# Shaping a nanobody against a putative pre-16S rRNA nuclease

A loop phenylalanine marks this site on the putative pre-16S rRNA nuclease from the Parcubacteria group. The site also takes in a strand edge, a leucine-rich helix and a largely acidic helix.

Target sequence: MNLLAVDFGEKNIGLAFCDTEIKLPLSLESLRVETEEQALQEISETIKSRNIELAVFGLPLNFEFKETKQSQKTRDFAAKLEEKLGVKIYFINEVLSSLLASRLKESSKNTHSSSALLLLEDYLDKLEEQAK

Starting nanobody: QVQLQESGGGLVQPGGSLRLSCAASGRIFSTYYHSWFRQAPGKEREFVAVARFSRGSTFYADSVQGRFTVSRDDAKNTVYLQMNSLKPEDTAVYYCAIVNPLVNEDGYLYWGQGTQVTVSS

The predicted pose of the binder on its target:
Amino acid sequence: MNLLAVDFGEKNIGLAFCDTEIKLPLSLESLRVETEEQALQEISETIKSRNIELAVFGLPLNFEFKETKQSQKTRDFAAKLEEKLGVKIYFINEVLSSLLASRLKESSKNTHSSSALLLLEDYLDKLEEQAK
Amino acid sequence: QVQLQESGGGLVQPGGSLRLSCAASGRIFSTYYHSWFRQAPGKEREFVAVARFSRGSTFYADSVQGRFTVSRDDAKNTVYLQMNSLKPEDTAVYYCAIVNPLVNEDGYLYWGQGTQVTVSS
């Protein structure tokens, strides 16, 4: 199964890829976009070219695990992507992921794709734990 | 489904220490967010600490940074909050919460019942 992790933002989008049979996550080049329509097109092209079956989005909930403006934007974007391509969408609670990443200095190099890689690794770790 | 039970609360003098435990009845994964909240009388529940053990990552509220530490014992299916240098303002009911990061799944958020911590002379 080919997975894409998406750290969605209005202008900067992080991406990571994995084939679950190989289990070797890779950061992809981050996207810088001017519009939502550009973001939708570029992510759709990645999904098609890499035969992505499942996309994992970070969902930036607040500390009380409630929706924020950004989490709602993320949901709305993911819904458009699902309607356009039929790709399966999963959300990962990202309430503290960016703060945790910046404390570990991982964000100093490529924060958006590094965050997407963390999302992907979280999903893969969950699958491994459940399989045992 | 997962049920959580906090323990280890009690009465302690200022400057003292307590270790709270959060025991789970169901399987807990290192990929979940393991968090602590507290609520003082007449106040809103506030964030205390969170950990993602699969990443070795933690984050603490400013008011407890440097005094509180979250840890885990997988064999006992238990998460701990070590509270050192306790102050009267730390008096509250403490709750553990465990969050499945995949929000599309049933059982997304689990809360414990709470344990009272009282810091007083």

All structures and binding effects here are computed, and none is measured in a laboratory. Numbering is sequential along each chain, with no antibody scheme. Mutations are always in the binder, and each variant is built on and compared with the best design so far.

## The helices and the strand edge

What do Phe29→Arg and Val50→Trp do? Predicted binding stays about level. Arg29 adds a salt bridge to target Glu129, and Trp50 adds a hydrogen bond to the backbone of target Leu96. Binder Arg55 loses its bridge to target Glu121, possibly offsetting these gains.

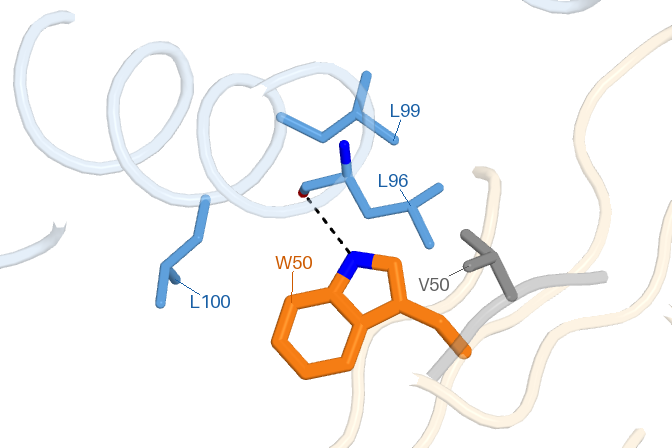
Val50→Trp beside target Leu96, Leu99 and Leu100, with the old side chain gray, the new one orange and target residues blue. Throughout, dashed lines are the polar contacts of just the one model drawn; a bond that most other predictions lack is treated as absent in the text.

How do Arg27→His, Arg55→Pro, Phe59→Met and Pro101→Gly fare? They make little computed difference. Pro55 rests against target Asp125, giving up arginine's salt bridges to the acidic helix. Met59 still touches target Leu99, and Gly101 keeps the backbone hydrogen bond with target Asn93, which needs no side chain.

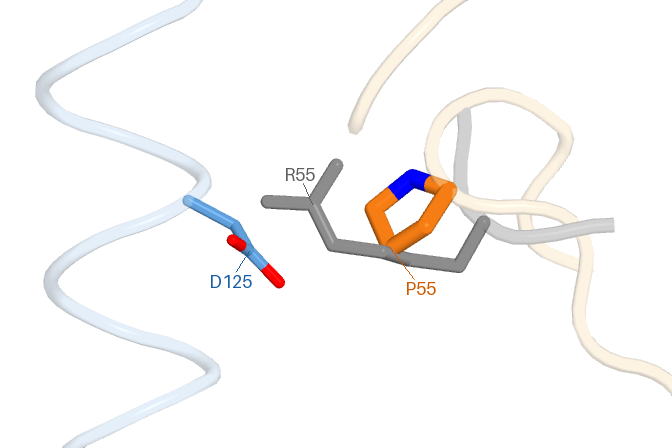
Arg55→Pro near target Asp125, with the old binder laid onto the new pose.

What about Thr31→Gln, Arg55→Lys, Ser57→Ala and Tyr108→Lys? The prediction is essentially a tie, perhaps because much of the chemistry survives. Gln31 still hydrogen-bonds to target Glu129, and Lys55 still pairs with target Glu121 and Asp122.

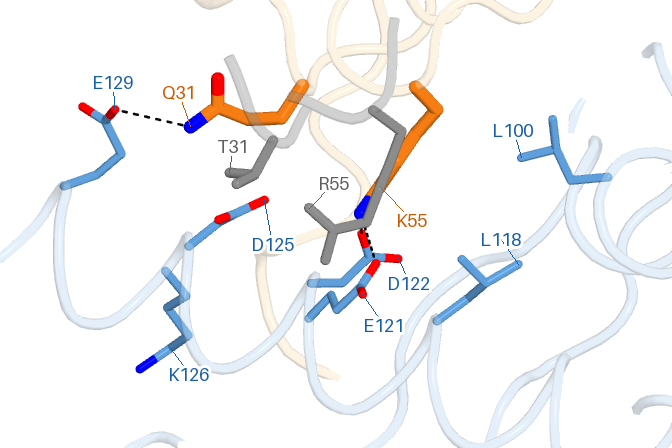
Arg55→Lys and Thr31→Gln with target Glu121, Asp122, Asp125 and Glu129.

What follows from Tyr33→His, Pro101→Ile, Leu102→Lys and Tyr108→Thr? This variant is predicted to bind far worse, so the starting design stands. No reliable pose emerges to show why. One possibility is that Lys102 brings a charge where leucine lay against target Ile92, Tyr123 and the positive Lys126.

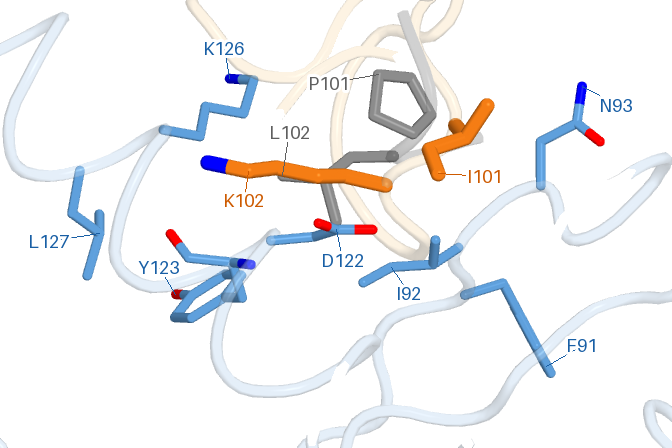
Leu102→Lys and Pro101→Ile laid onto the earlier pose, near target Ile92, Tyr123 and Lys126.

What happens with Leu102→Gly and Asn104→Asp? Together they are predicted to boost binding, and both carry forward. In CDR3, Asp104 trades a hydrogen bond to the backbone of target Ile89 for a salt bridge with target Arg75. Gly102 sheds most of leucine's packing but may let the loop settle more easily. Neither can be credited alone.

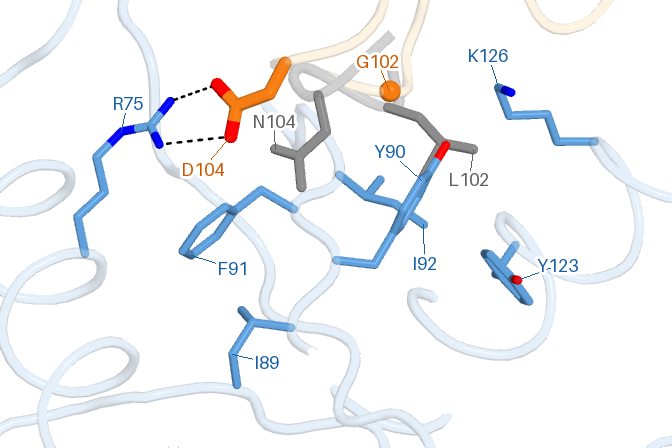
Leu102→Gly and Asn104→Asp with target Arg75, Ile89, Tyr90 and Lys126.

## The hydrophobic patch and its polar rim

How do Ser30→Lys, Phe59→Tyr, Val99→Trp and Tyr108→Phe compare? They come out behind in the prediction. The larger Tyr59 and Trp99 touch more of the target, but the pose shifts. Lys30 loses serine's hydrogen bonds to target Glu129, and Phe108 loses tyrosine's bond to the backbone of target Phe65, the loop phenylalanine.

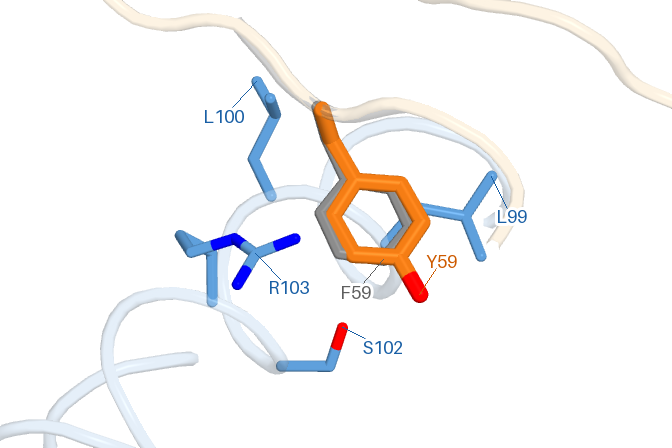
Phe59→Tyr near target Leu99, Leu100 and Arg103, with the old binder laid onto the new pose.

Where do Tyr32→Phe, Arg52→Leu, Ser57→Ile and Val103→Leu lead? The set is computed to be strongly unfavorable, and the binder cannot be placed with confidence. Leu52 cannot replace arginine's salt bridge to target Asp122, and Leu103 may fit poorly where valine nestled against target Leu59 and Phe91. Both reasons are inferences.

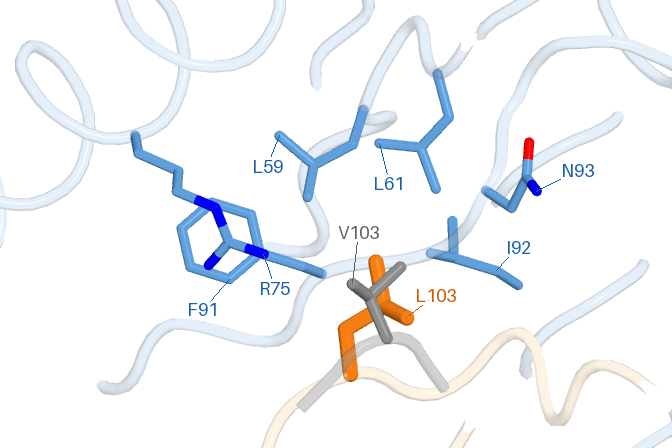
Val103→Leu among target Leu59, Leu61, Phe91, Ile92 and Asn93.

What is the effect of Phe29→Ser and Arg55→Ser? The pair is predicted to diminish binding. Ser55 loses the salt bridge to target Asp122, while Ser29 only grazes target Glu129 and binder Ser30 and Thr31 lose hydrogen bonds to it. Since Pro55 was tolerated earlier, loosening both loops at once may be the cost.

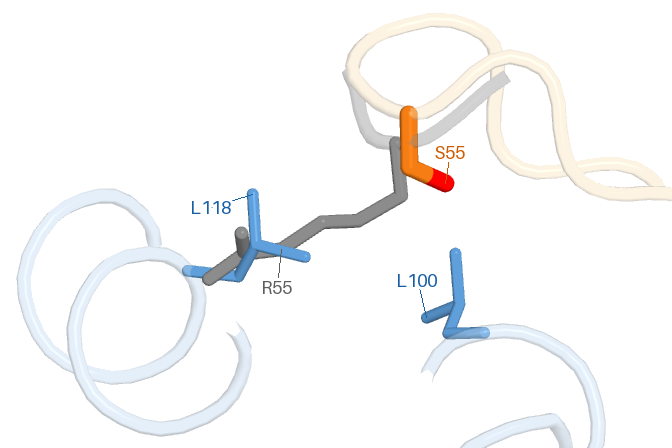
Arg55→Ser near target Leu100 and Leu118, with the old binder laid onto the new pose.

And Arg27→Gly, Phe29→Tyr, Thr31→Asp and Glu105→Gly? This variant falls far behind in the prediction, with no trustworthy pose. Asp31 may be repelled by target Asp125 and Glu129, and Gly105 removes the side chain that engaged target Tyr90 and Lys126.

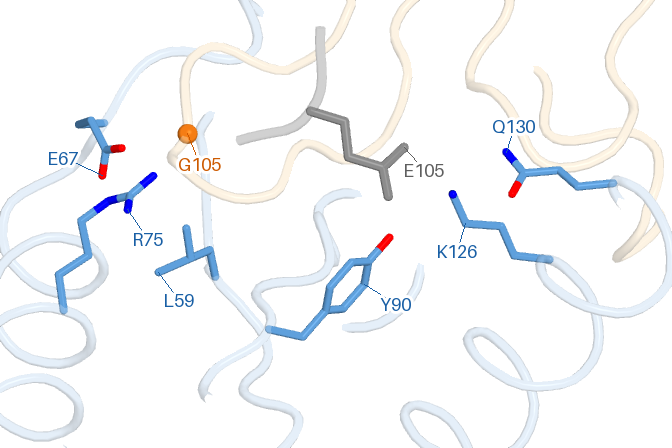
Glu105→Gly laid onto the earlier pose, near target Arg75, Tyr90 and Lys126.

What comes of Arg27→Trp and Asp104→Ser? They are computed to be unfavorable. Trp27 drops a hydrogen bond to the backbone of target Lys132, and neutral Ser104 gives up the bridge to target Arg75. The pose shifts, suggesting that these polar contacts help steady it.

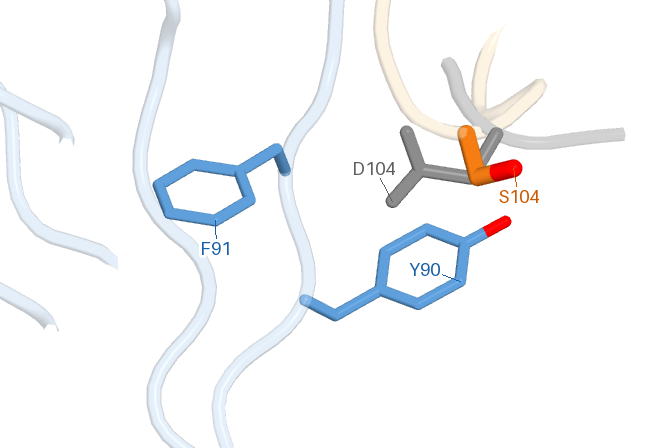
Asp104→Ser near target Tyr90 and Phe91, with the old binder laid onto the new pose.

## The aspartates of the acidic helix

How do Phe29→Ser, His34→Asn, Arg52→Lys and Tyr108→Phe perform? The variant is predicted to bind better and becomes the best design so far. In a shifted pose, Lys52 in CDR2 bridges target Asp125 as well as Asp122, and Ser29 hydrogen-bonds to target Glu129, which binder Ser30 releases. Binder Tyr33 gains packing against target Leu100 and a hydrogen bond to Asp122. Asn34 and Phe108 make no lasting contact, and no mutation's share is isolated.

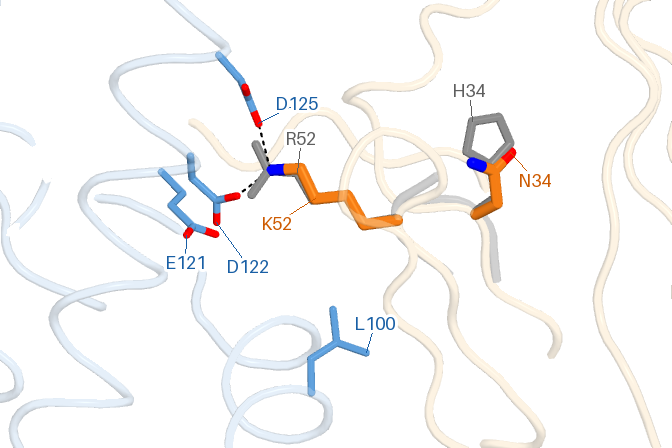
Arg52→Lys and His34→Asn with target Asp122 and Asp125, the old binder laid onto the new pose.

What if Ser29→Phe and Lys52→Arg restore the original residues? Predicted binding drops sharply, so Ser29, Lys52 or both matter in this design. Arg52 keeps the aspartate bridges, but Phe29 cannot reproduce serine's bond to target Glu129. Farther away, binder Pro101 and Val103 lose their backbone bonds with target Asn93 and Phe91, which may explain the size of the drop.

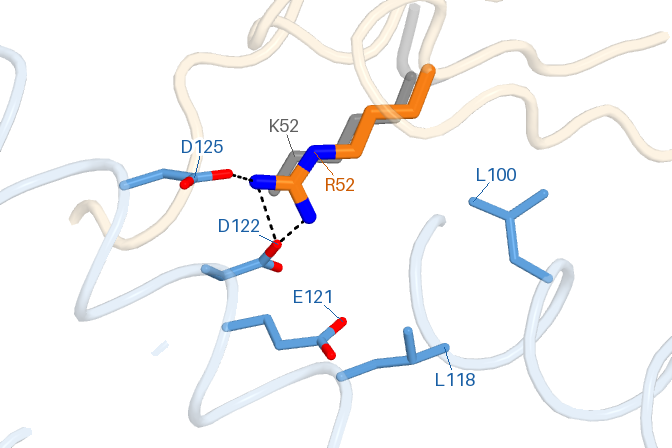
Lys52→Arg near target Glu121, Asp122 and Asp125.

What do Tyr33→Trp and Gly102→Lys bring? They are predicted to diminish binding greatly, leaving no dependable pose. Tryptophan lacks tyrosine's hydroxyl for target Asp122 and may crowd target Leu96 and Ser97. Lys102 also appears in an earlier poor variant, though never alone.

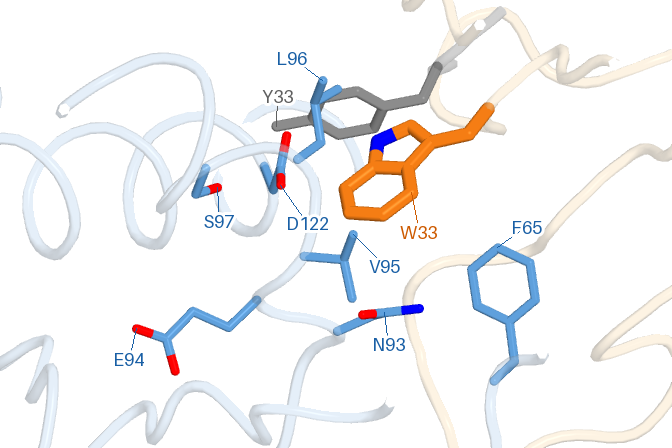
Tyr33→Trp among target Phe65, Leu96, Ser97 and Asp122.

## The leucine-rich helix and the adjoining strand

How do Ser35→Thr, Phe59→Ile, Pro101→Val and Gly102→Ser turn out? This variant is predicted to bind worse. Ile59 loses phenylalanine's contact with target Leu99, and Val101 loses proline's with target Ile92. Yet Thr35 now leans on target Leu96 and binder Ser102 bonds to target Tyr90, so the contacts do not clearly explain the result.

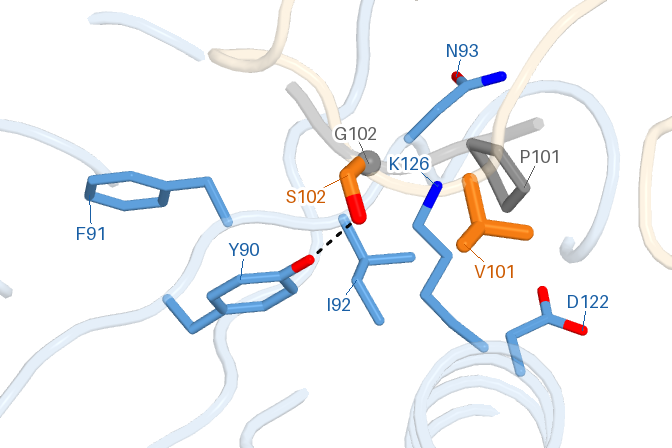
Pro101→Val and Gly102→Ser with target Tyr90, Ile92, Asn93 and Lys126.

What about Ser35→Trp and Phe59→Arg? The pair comes out behind in the prediction. Trp35 reaches target Phe63, but binder Phe37 and Phe47 lose hold of it, and binder Val103 loses its backbone bond with target Phe91. The bulky ring may displace its neighbors, while Arg59 puts a positive charge where phenylalanine lay against target Arg103.

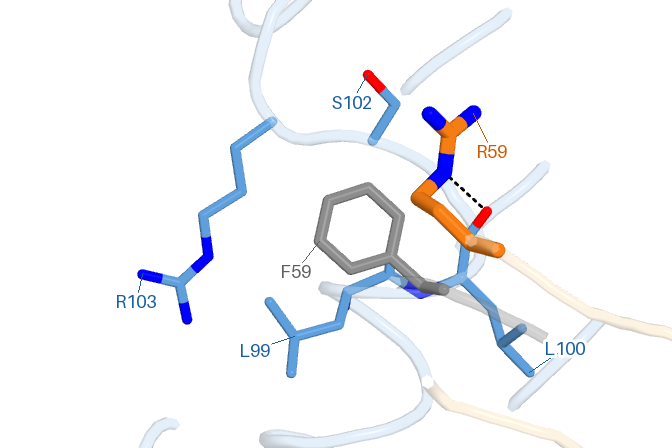
Phe59→Arg beside target Leu99, Leu100, Ser102 and Arg103.

## The whole interface

The best design overall carries Phe29→Ser, His34→Asn, Arg52→Lys, Leu102→Gly, Asn104→Asp and Tyr108→Phe. It is predicted to bind far better than the start, with moderate confidence in the modelled interface.

Final sequence: QVQLQESGGGLVQPGGSLRLSCAASGRISSTYYNSWFRQAPGKEREFVAVAKFSRGSTFYADSVQGRFTVSRDDAKNTVYLQMNSLKPEDTAVYYCAIVNPGVDEDGFLYWGQGTQVTVSS

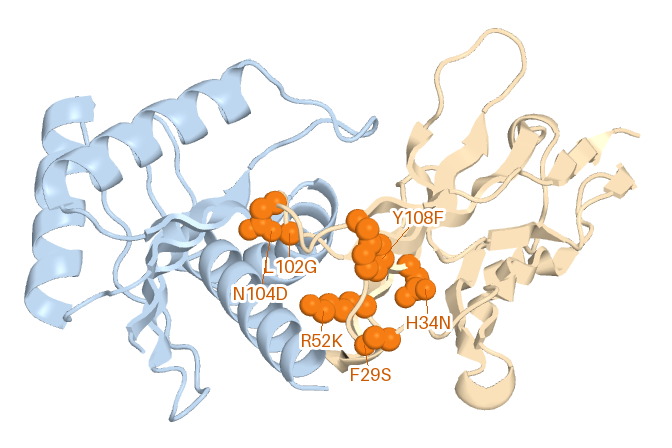
The final complex, with the target pale blue, the binder pale orange and side chains that differ from the start as orange spheres.

What does this target want from a binder? The predictions favor a hydrophobic core, with binder Phe37, Phe47, Val99, Leu109 and Trp111 covering target Phe63 and Phe65, and binder Tyr33, Val50 and Phe59 against the leucine-rich helix. They also favor backbone pairing of binder Pro101 and Val103 with the target strand, with glycine between them. Binder Asp104 arrives with that glycine, although its salt bridge is absent from the final pose.

Along the acidic helix, they favor positive side chains at binder positions 52 and 55, and hydroxyls at 29 and 33 for target Glu129 and Asp122. They disfavor variants with lysine at binder position 102, tryptophan at 33, 35 or 99, an acid at 31, or broken strand pairing. Each of these cautions comes from mutations made in combination.